# Reading a nanobody interface with a Halomonas META domain-containing protein

Target sequence: MLAACSSAPKDTAETPVADDAKLYGPVVGERWNLLLVGTNERLSLPETPFFRIGKDGRVSGHDGCNRFTGRVQLGDNERIAFSELASTRMACPDQESVQRVTAMLENAYRYLIDHDRLVFFGPDSRVLGGWRQAN

Starting nanobody: QVQLQESGGGLEQPGGSLRLSCATSGVTSSIGAVGWYRQAPGKQRELVATFFKNGPPNYADFVEGRFTISRDNAKNTVYLQMNGLRPEDTAVYYCHALVISPDDENLDEYWGQGTQVTVSS

In silico complex, binder last:
Amino acid sequence: MLAACSSAPKDTAETPVADDAKLYGPVVGERWNLLLVGTNERLSLPETPFFRIGKDGRVSGHDGCNRFTGRVQLGDNERIAFSELASTRMACPDQESVQRVTAMLENAYRYLIDHDRLVFFGPDSRVLGGWRQAN
Amino acid sequence: QVQLQESGGGLEQPGGSLRLSCATSGVTSSIGAVGWYRQAPGKQRELVATFFKNGPPNYADFVEGRFTISRDNAKNTVYLQMNGLRPEDTAVYYCHALVISPDDENLDEYWGQGTQVTVSS
Repeated sequence: MLAACSSAPKDTAETPVADDAKLYGPVVGERWNLLLVGTNERLSLPETPFFRIGKDGRVSGHDGCNRFTGRVQLGDNERIAFSELASTRMACPDQESVQRVTAMLENAYRYLIDHDRLVFFGPDSRVLGGWRQAN
Repeated sequence: QVQLQESGGGLEQPGGSLRLSCATSGVTSSIGAVGWYRQAPGKQRELVATFFKNGPPNYADFVEGRFTISRDNAKNTVYLQMNGLRPEDTAVYYCHALVISPDDENLDEYWGQGTQVTVSS
């Protein structure tokens, strides 16, 4: 009957799926300073690149010349993905080095933390670079 | 000093199986990654499978479920079980480790001598 079709419509208030879920884990909340590109190369930039991942899935930092922001997702098994990286546009004497920093973040697939060291790996398990936790 | 020793290579028929072993020794720091690469004559060395320190194994696409990497931490040994071997799997297989040391800002990579795998055509 019509009345039996009690529009138990679940609508407006509904989708509070874990949309307030916060990121957790040793990579979150800390400031990470660039140490290496690859396994042994140090960059010389006006500022040491760094980033911090917020519990809200946003990342902010500095690419060596400009501040940047973006988003980050963490998954099972130390999966990591940066996206939507956008930077300010101050003049930069070494854009090639900056692009290597941002490419490292854009290509990160898994991470590893050992004490105060953070290492990013690409999808092919190659080392992309390493970071050190700021004190 | 870190050393990696592979064993278990050999000659097999298509569809056959081999199990490679890599014994690790001399590690006084953290192993960040450990696994297997291969190099066929005239080709670049390529990933086969690797463990990250706390993560599951990662496999190259060409493995297609035929190989399984495993480890026995009590024996400091990493294994590669290779099933469904094909002639194109013919290569030297190298054990590889990435070591992270608190005393060295660089990341250190180590390679074994390699073990030959040959699959007849």

The site on this META domain-containing protein combines strand residues, including Leu36, Arg110, Leu112, Asp114, Arg117 and Val119, with loop residues such as Thr39, Asn40 and Asn77. The nanobody's CDR2 loop lies by target Arg110 and Leu112, while CDR3 reaches target Leu36, Thr39 and Arg117. Numbering is sequential along each chain.

All structures and outcomes here come from prediction, not from experiment. Each trial makes substitutions in the template, the best nanobody so far, and is compared with it.

## Trial 1

What follows from changing asparagine 54 to aspartate in CDR2 and asparagine 106 to phenylalanine in CDR3?

Result: Predicted affinity decreases, so the template stays. Asp54 has no steady contact. Phe106 keeps target Asn40 and adds Leu36, but the binder's Glu105 loses target Leu35.

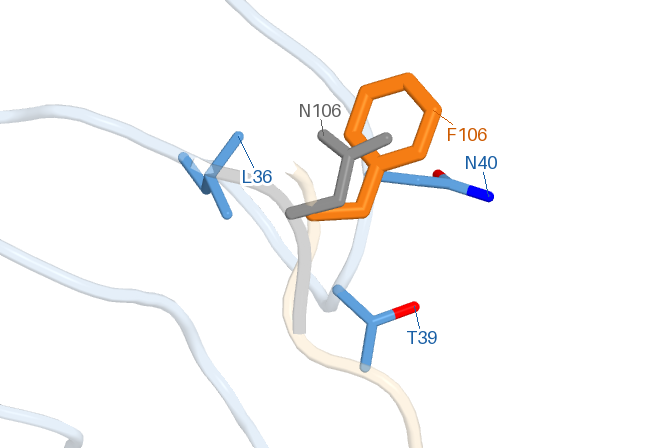
Asparagine 106 to phenylalanine near target Leu36, Thr39 and Asn40, with the old side chain gray, the new orange and the target blue. Here and below, any dashes link polar atoms that lie close in one sampled model; a bond that most other predictions lack is treated as absent in the text.

## Trial 2

How do serine 101 to aspartate and glutamate 105 to isoleucine, both in CDR3, affect binding?

Result: The design is predicted to bind more tightly and becomes the template. Ile105 gives up salt bridges to target Arg42 and Arg132 and shifts its packing from Leu35 to Leu36. Asp101 loses a backbone hydrogen bond to target Arg117. Nonpolar packing may outweigh these losses, though neither substitution is tested alone.

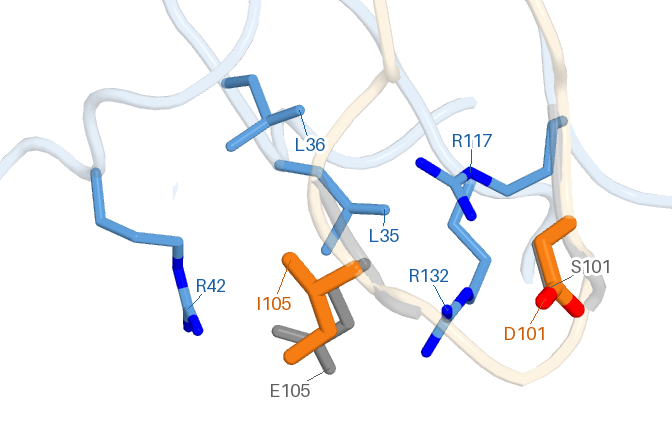
Glutamate 105 to isoleucine and serine 101 to aspartate near target Leu36, Arg42 and Arg117.

## Trial 3

What about asparagine 106 to threonine with leucine 107 to phenylalanine?

Result: The modelled interaction gets much weaker, and both are dropped. Thr106 still meets target Asn40, and Phe107 adds Arg117 and Gly130. However, the binder's Ile105 loses its hold on target Leu36 and Arg117, suggesting a displaced loop.

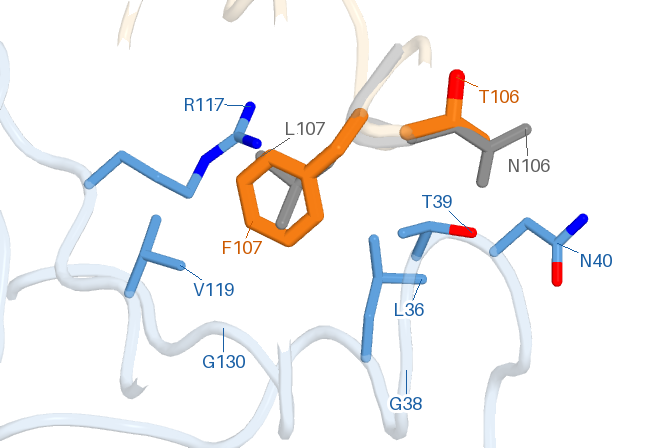
Leucine 107 to phenylalanine and asparagine 106 to threonine near target Leu36, Asn40 and Arg117.

## Trial 4

How does the design fare with isoleucine 105 to valine and asparagine 106 to glycine?

Result: Predicted affinity falls sharply, and the template stands. Val105 retains target Leu36 and adds Leu35 and Arg42, but Gly106 has no side chain to rest on Asn40. Glycine's flexibility may also loosen CDR3.

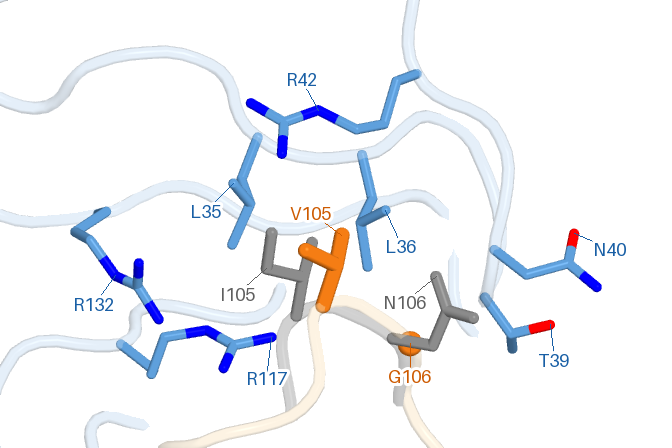
Isoleucine 105 to valine and asparagine 106 to glycine near target Leu36, Asn40 and Arg42.

## Trial 5

What happens with serine 30 to threonine in CDR1 and leucine 107 to valine?

Result: The pair is predicted to impair binding greatly and is discarded. Thr30 touches target Asp114 without serine's hydrogen bond. The shorter Val107 keeps target Thr39 but loses Leu36 and Val119, probably leaving that nonpolar patch underfilled.

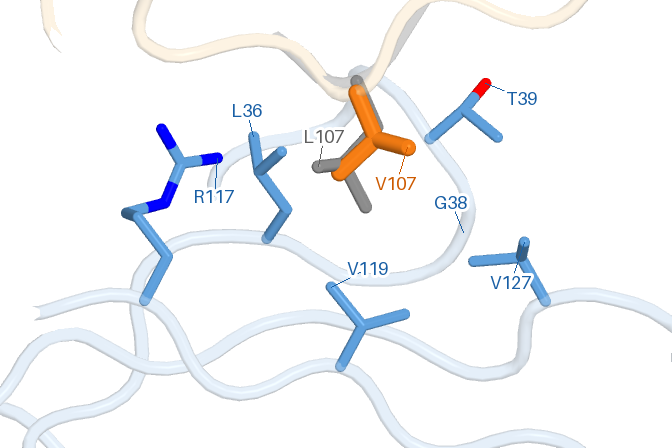
Leucine 107 to valine near target Leu36, Thr39 and Val119.

## Trial 6

What is the effect of proline 102 to methionine with leucine 107 to isoleucine?

Result: This variant is predicted to bind more weakly and is set aside. Ile107 keeps leucine's partners, and Met102 gains packing on target His115 and Arg117. The contacts do not explain the decline.

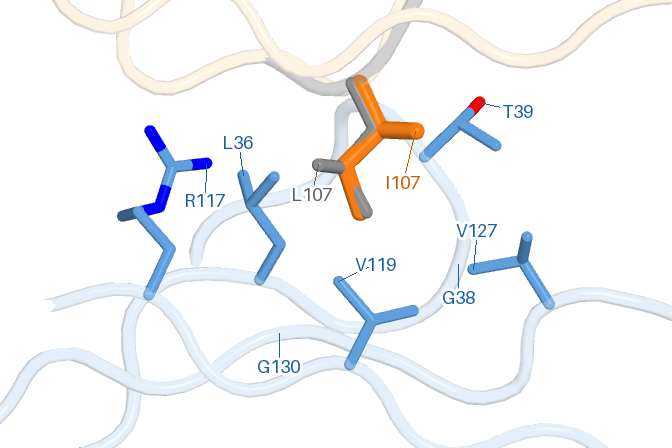
Leucine 107 to isoleucine near target Leu36, Thr39 and Val119.

## Trial 7

In CDR2, what do lysine 53 to arginine and asparagine 58 to aspartate do?

Result: Predicted affinity increases, and both enter the template. Arg53 keeps the salt bridge to target Asp114, trading a hydrogen bond to Ile113's backbone for packing on Leu112 and Asp114. Asp58 turns simple contact with target Arg110 into a salt bridge, so matched charges may contribute.

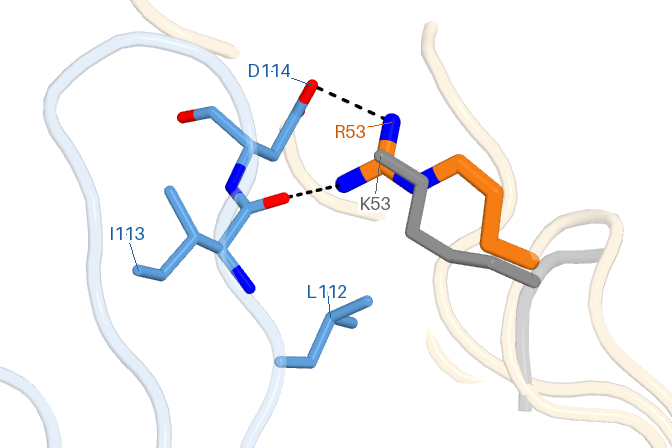
Lysine 53 to arginine near target Leu112, Ile113 and Asp114.

## Trial 8

How do glycine 32 to tryptophan in CDR1 and aspartate 101 to glutamine compare with the template?

Result: The modelled interaction gets weaker, so neither is kept. Trp32 packs against target Leu112, Asp114 and Val119, but the binder's Ile100 loses target Asp114, perhaps through crowding. Gln101 makes no lasting contact.

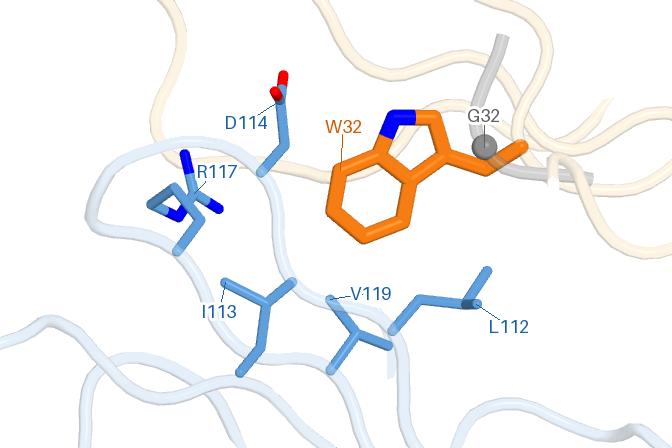
Glycine 32 to tryptophan near target Leu112, Asp114 and Val119.

## Trial 9

What comes of serine 30 to arginine with isoleucine 100 to threonine?

Result: These substitutions are predicted to impair binding and are dropped. Arg30 gains a salt bridge and Thr100 a hydrogen bond to target Asp114, yet binder positions 100 and 53 both lose target Leu112. The polar bonds may not repay that lost packing.

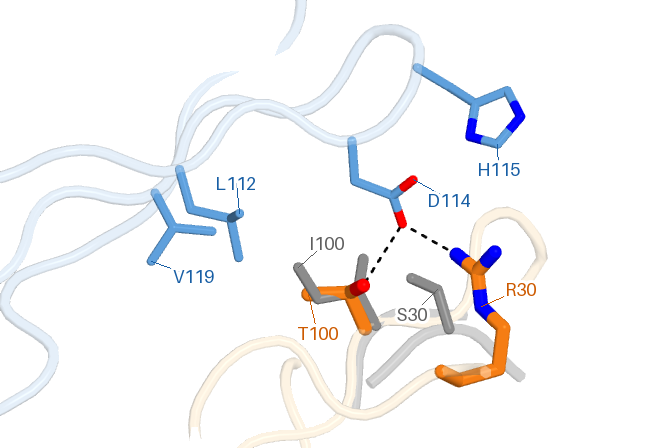
Isoleucine 100 to threonine and serine 30 to arginine near target Leu112 and Asp114.

## Trial 10

What if the substitutions are arginine 53 to tyrosine and isoleucine 105 to glutamine?

Result: The design is predicted to bind far more weakly, leaving the template unchanged. Tyr53 keeps target Leu112 but cannot form the Asp114 salt bridge. Gln105 hydrogen-bonds to target Arg42 but leaves Leu36. The share of each is unclear.

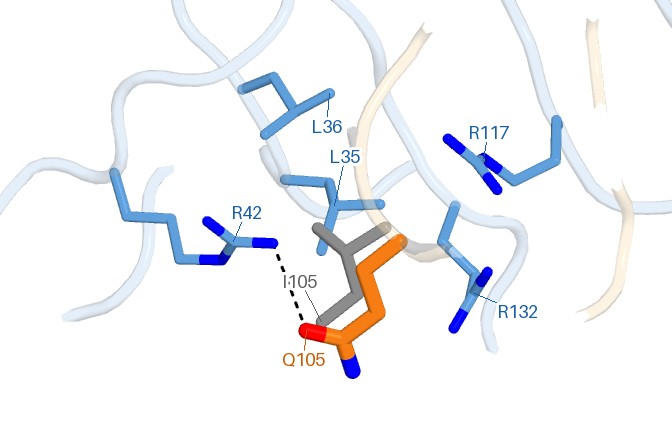
Isoleucine 105 to glutamine near target Leu35, Leu36 and Arg42.

## Trial 11

How does CDR2 respond to arginine 53 to tryptophan and proline 56 to serine?

Result: The modelled interaction gets stronger, giving a new template. Trp53 has no steady contact, so its salt bridge is evidently dispensable here. Ser56 keeps proline's packing on target Asn77 and adds hydrogen bonds to Asn77, Glu78 and Arg110, some through backbone. Unlike proline, serine has hydroxyl and backbone NH donors, which plausibly suit this polar loop. The binder's Phe52 also gains target Glu78 and Tyr111.

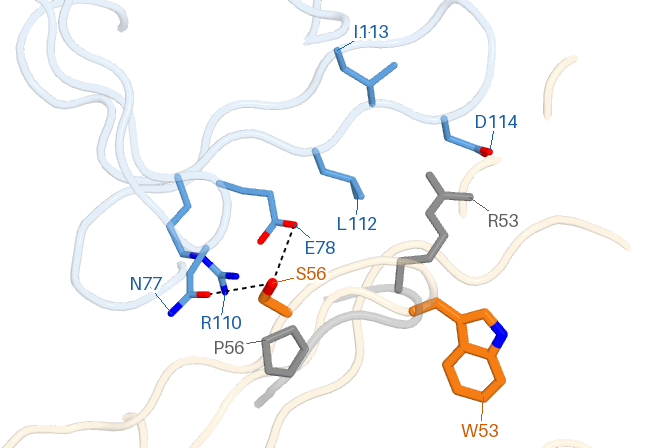
Proline 56 to serine and arginine 53 to tryptophan near target Asn77, Glu78, Arg110 and Asp114.

## Trial 12

What do isoleucine 105 to aspartate and leucine 107 to phenylalanine do together?

Result: Predicted affinity is about the same, and the template stays. Asp105 exchanges packing on target Leu36 for salt bridges to Arg42, Arg117 and Arg132. Phe107 again adds target Arg117 and Gly130. Unlike in trial 3, the ring is tolerated, possibly because the salt bridges compensate.

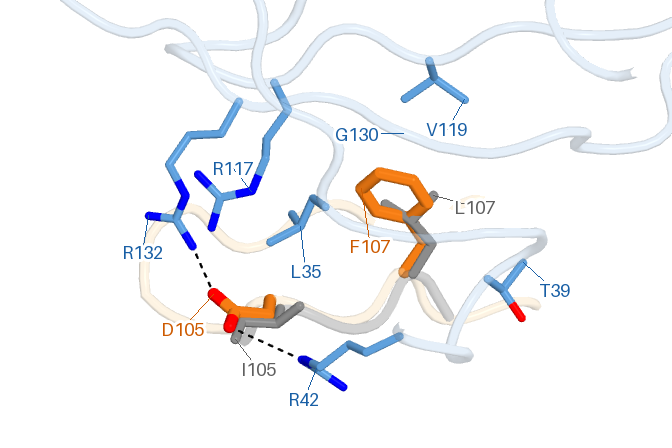
Leucine 107 to phenylalanine and isoleucine 105 to aspartate near target Arg42, Arg117, Val119 and Arg132.

## Trial 13

What follows from aspartate 101 to serine with asparagine 106 to phenylalanine?

Result: Predicted affinity drops steeply, and both are discarded. Ser101 regains its backbone hydrogen bond to target Arg117, and Phe106 keeps Asn40. Elsewhere, binder Ile105 loses target Leu36 and binder Phe52 loses target Glu78 and Tyr111, suggesting a wider shift.

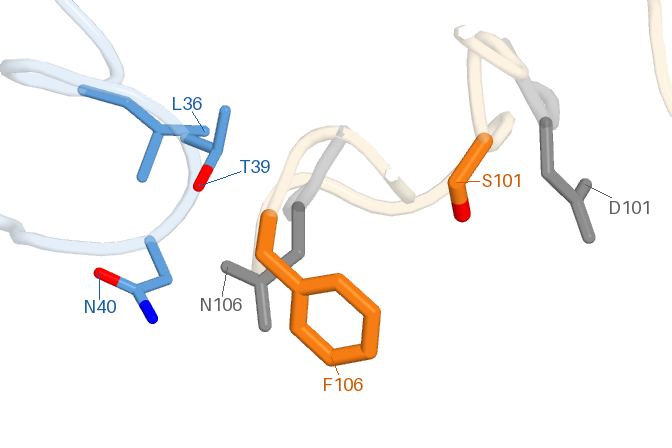
Asparagine 106 to phenylalanine and aspartate 101 to serine near target Leu36, Thr39 and Asn40.

## Trial 14

What happens when isoleucine 105 to aspartate accompanies asparagine 106 to phenylalanine?

Result: The modelled interaction is essentially unchanged, so the template remains. Asp105 forms salt bridges with target Arg42 and Arg132 and leaves Leu36, which Phe106 now covers. The changes may offset each other.

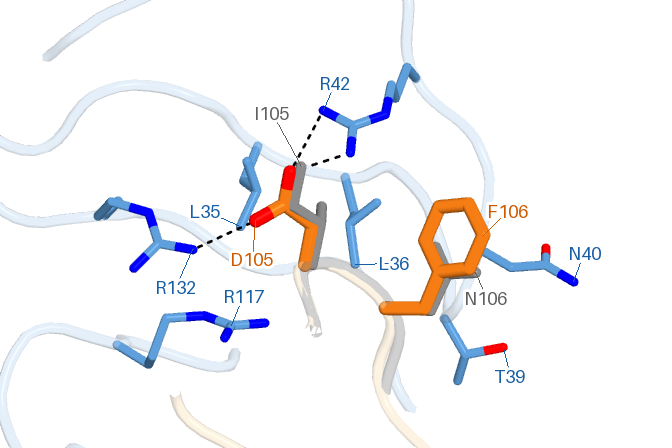
Isoleucine 105 to aspartate and asparagine 106 to phenylalanine near target Leu36, Arg42 and Arg132.

## Trial 15

How do asparagine 106 to phenylalanine and leucine 107 to phenylalanine fare together?

Result: They are predicted to impair binding severely and are not kept. Phe106 adds target Leu36, and Phe107 adds Val127 and Gly130. However, binder Ser30 loses its hydrogen bond to target Asp114, and binder Phe52 loses target Glu78 and Tyr111. Adjacent rings may tilt the nanobody.

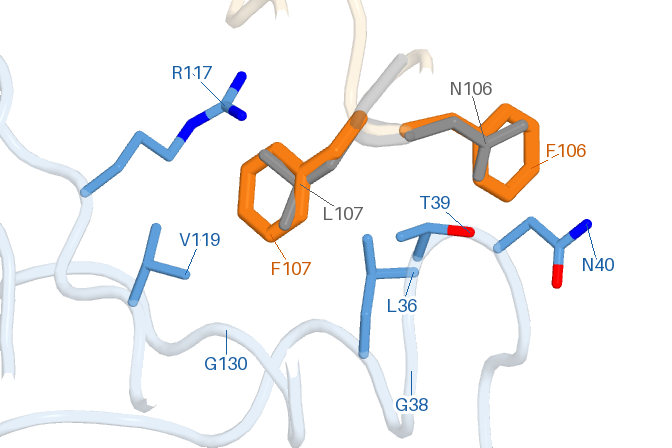
Leucine 107 and asparagine 106, each to phenylalanine, near target Leu36, Asn40 and Val119.

## The final design

The best design comes from trial 11. It carries Trp53, Ser56, Asp58, Asp101 and Ile105 and is predicted to bind far more tightly than the start, with a confidently modelled interface.

Final nanobody: QVQLQESGGGLEQPGGSLRLSCATSGVTSSIGAVGWYRQAPGKQRELVATFFWNGSPDYADFVEGRFTISRDNAKNTVYLQMNGLRPEDTAVYYCHALVIDPDDINLDEYWGQGTQVTVSS

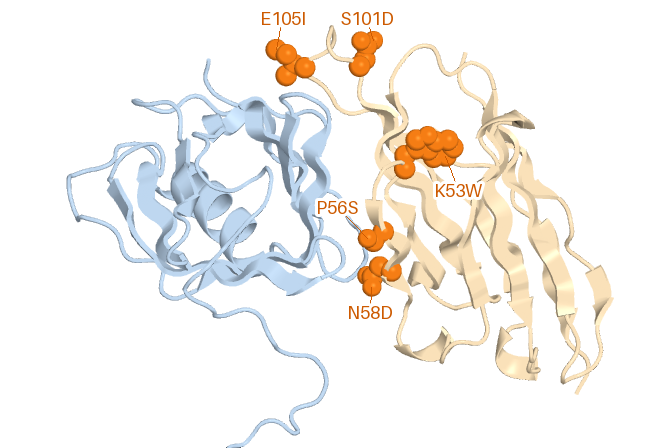
The final complex, with the target pale blue, the binder pale orange and side chains that differ from the start as orange spheres.

## What this target wants

Because substitutions came in pairs, these preferences are inferences.

In CDR3, the predictions favor Leu107 against target Leu36 and Val119, with its backbone bonded to Thr39. They also favor Asn106 beside target Asn40 and nonpolar Ile100 near target Asp114 and Arg117. Position 105 suits isoleucine against target Leu35 and Leu36, although aspartate facing the nearby arginines does comparably when paired with phenylalanine at 106 or 107.

In CDR2, they favor a small hydrogen-bonding residue at 56 for target Asn77 and Glu78, and an acid at 58, which ends up paired with target Arg79 beside Arg110. Binder Phe52, never varied, supplies broad aromatic packing. In CDR1, Ser30 hydrogen-bonds to target Asp114.

The predictions argue against shortening Leu107, placing glycine at 106, adding bulk at 32, or putting rings at 106 or 107 without Asp105. Extra contacts at one position often come with losses elsewhere.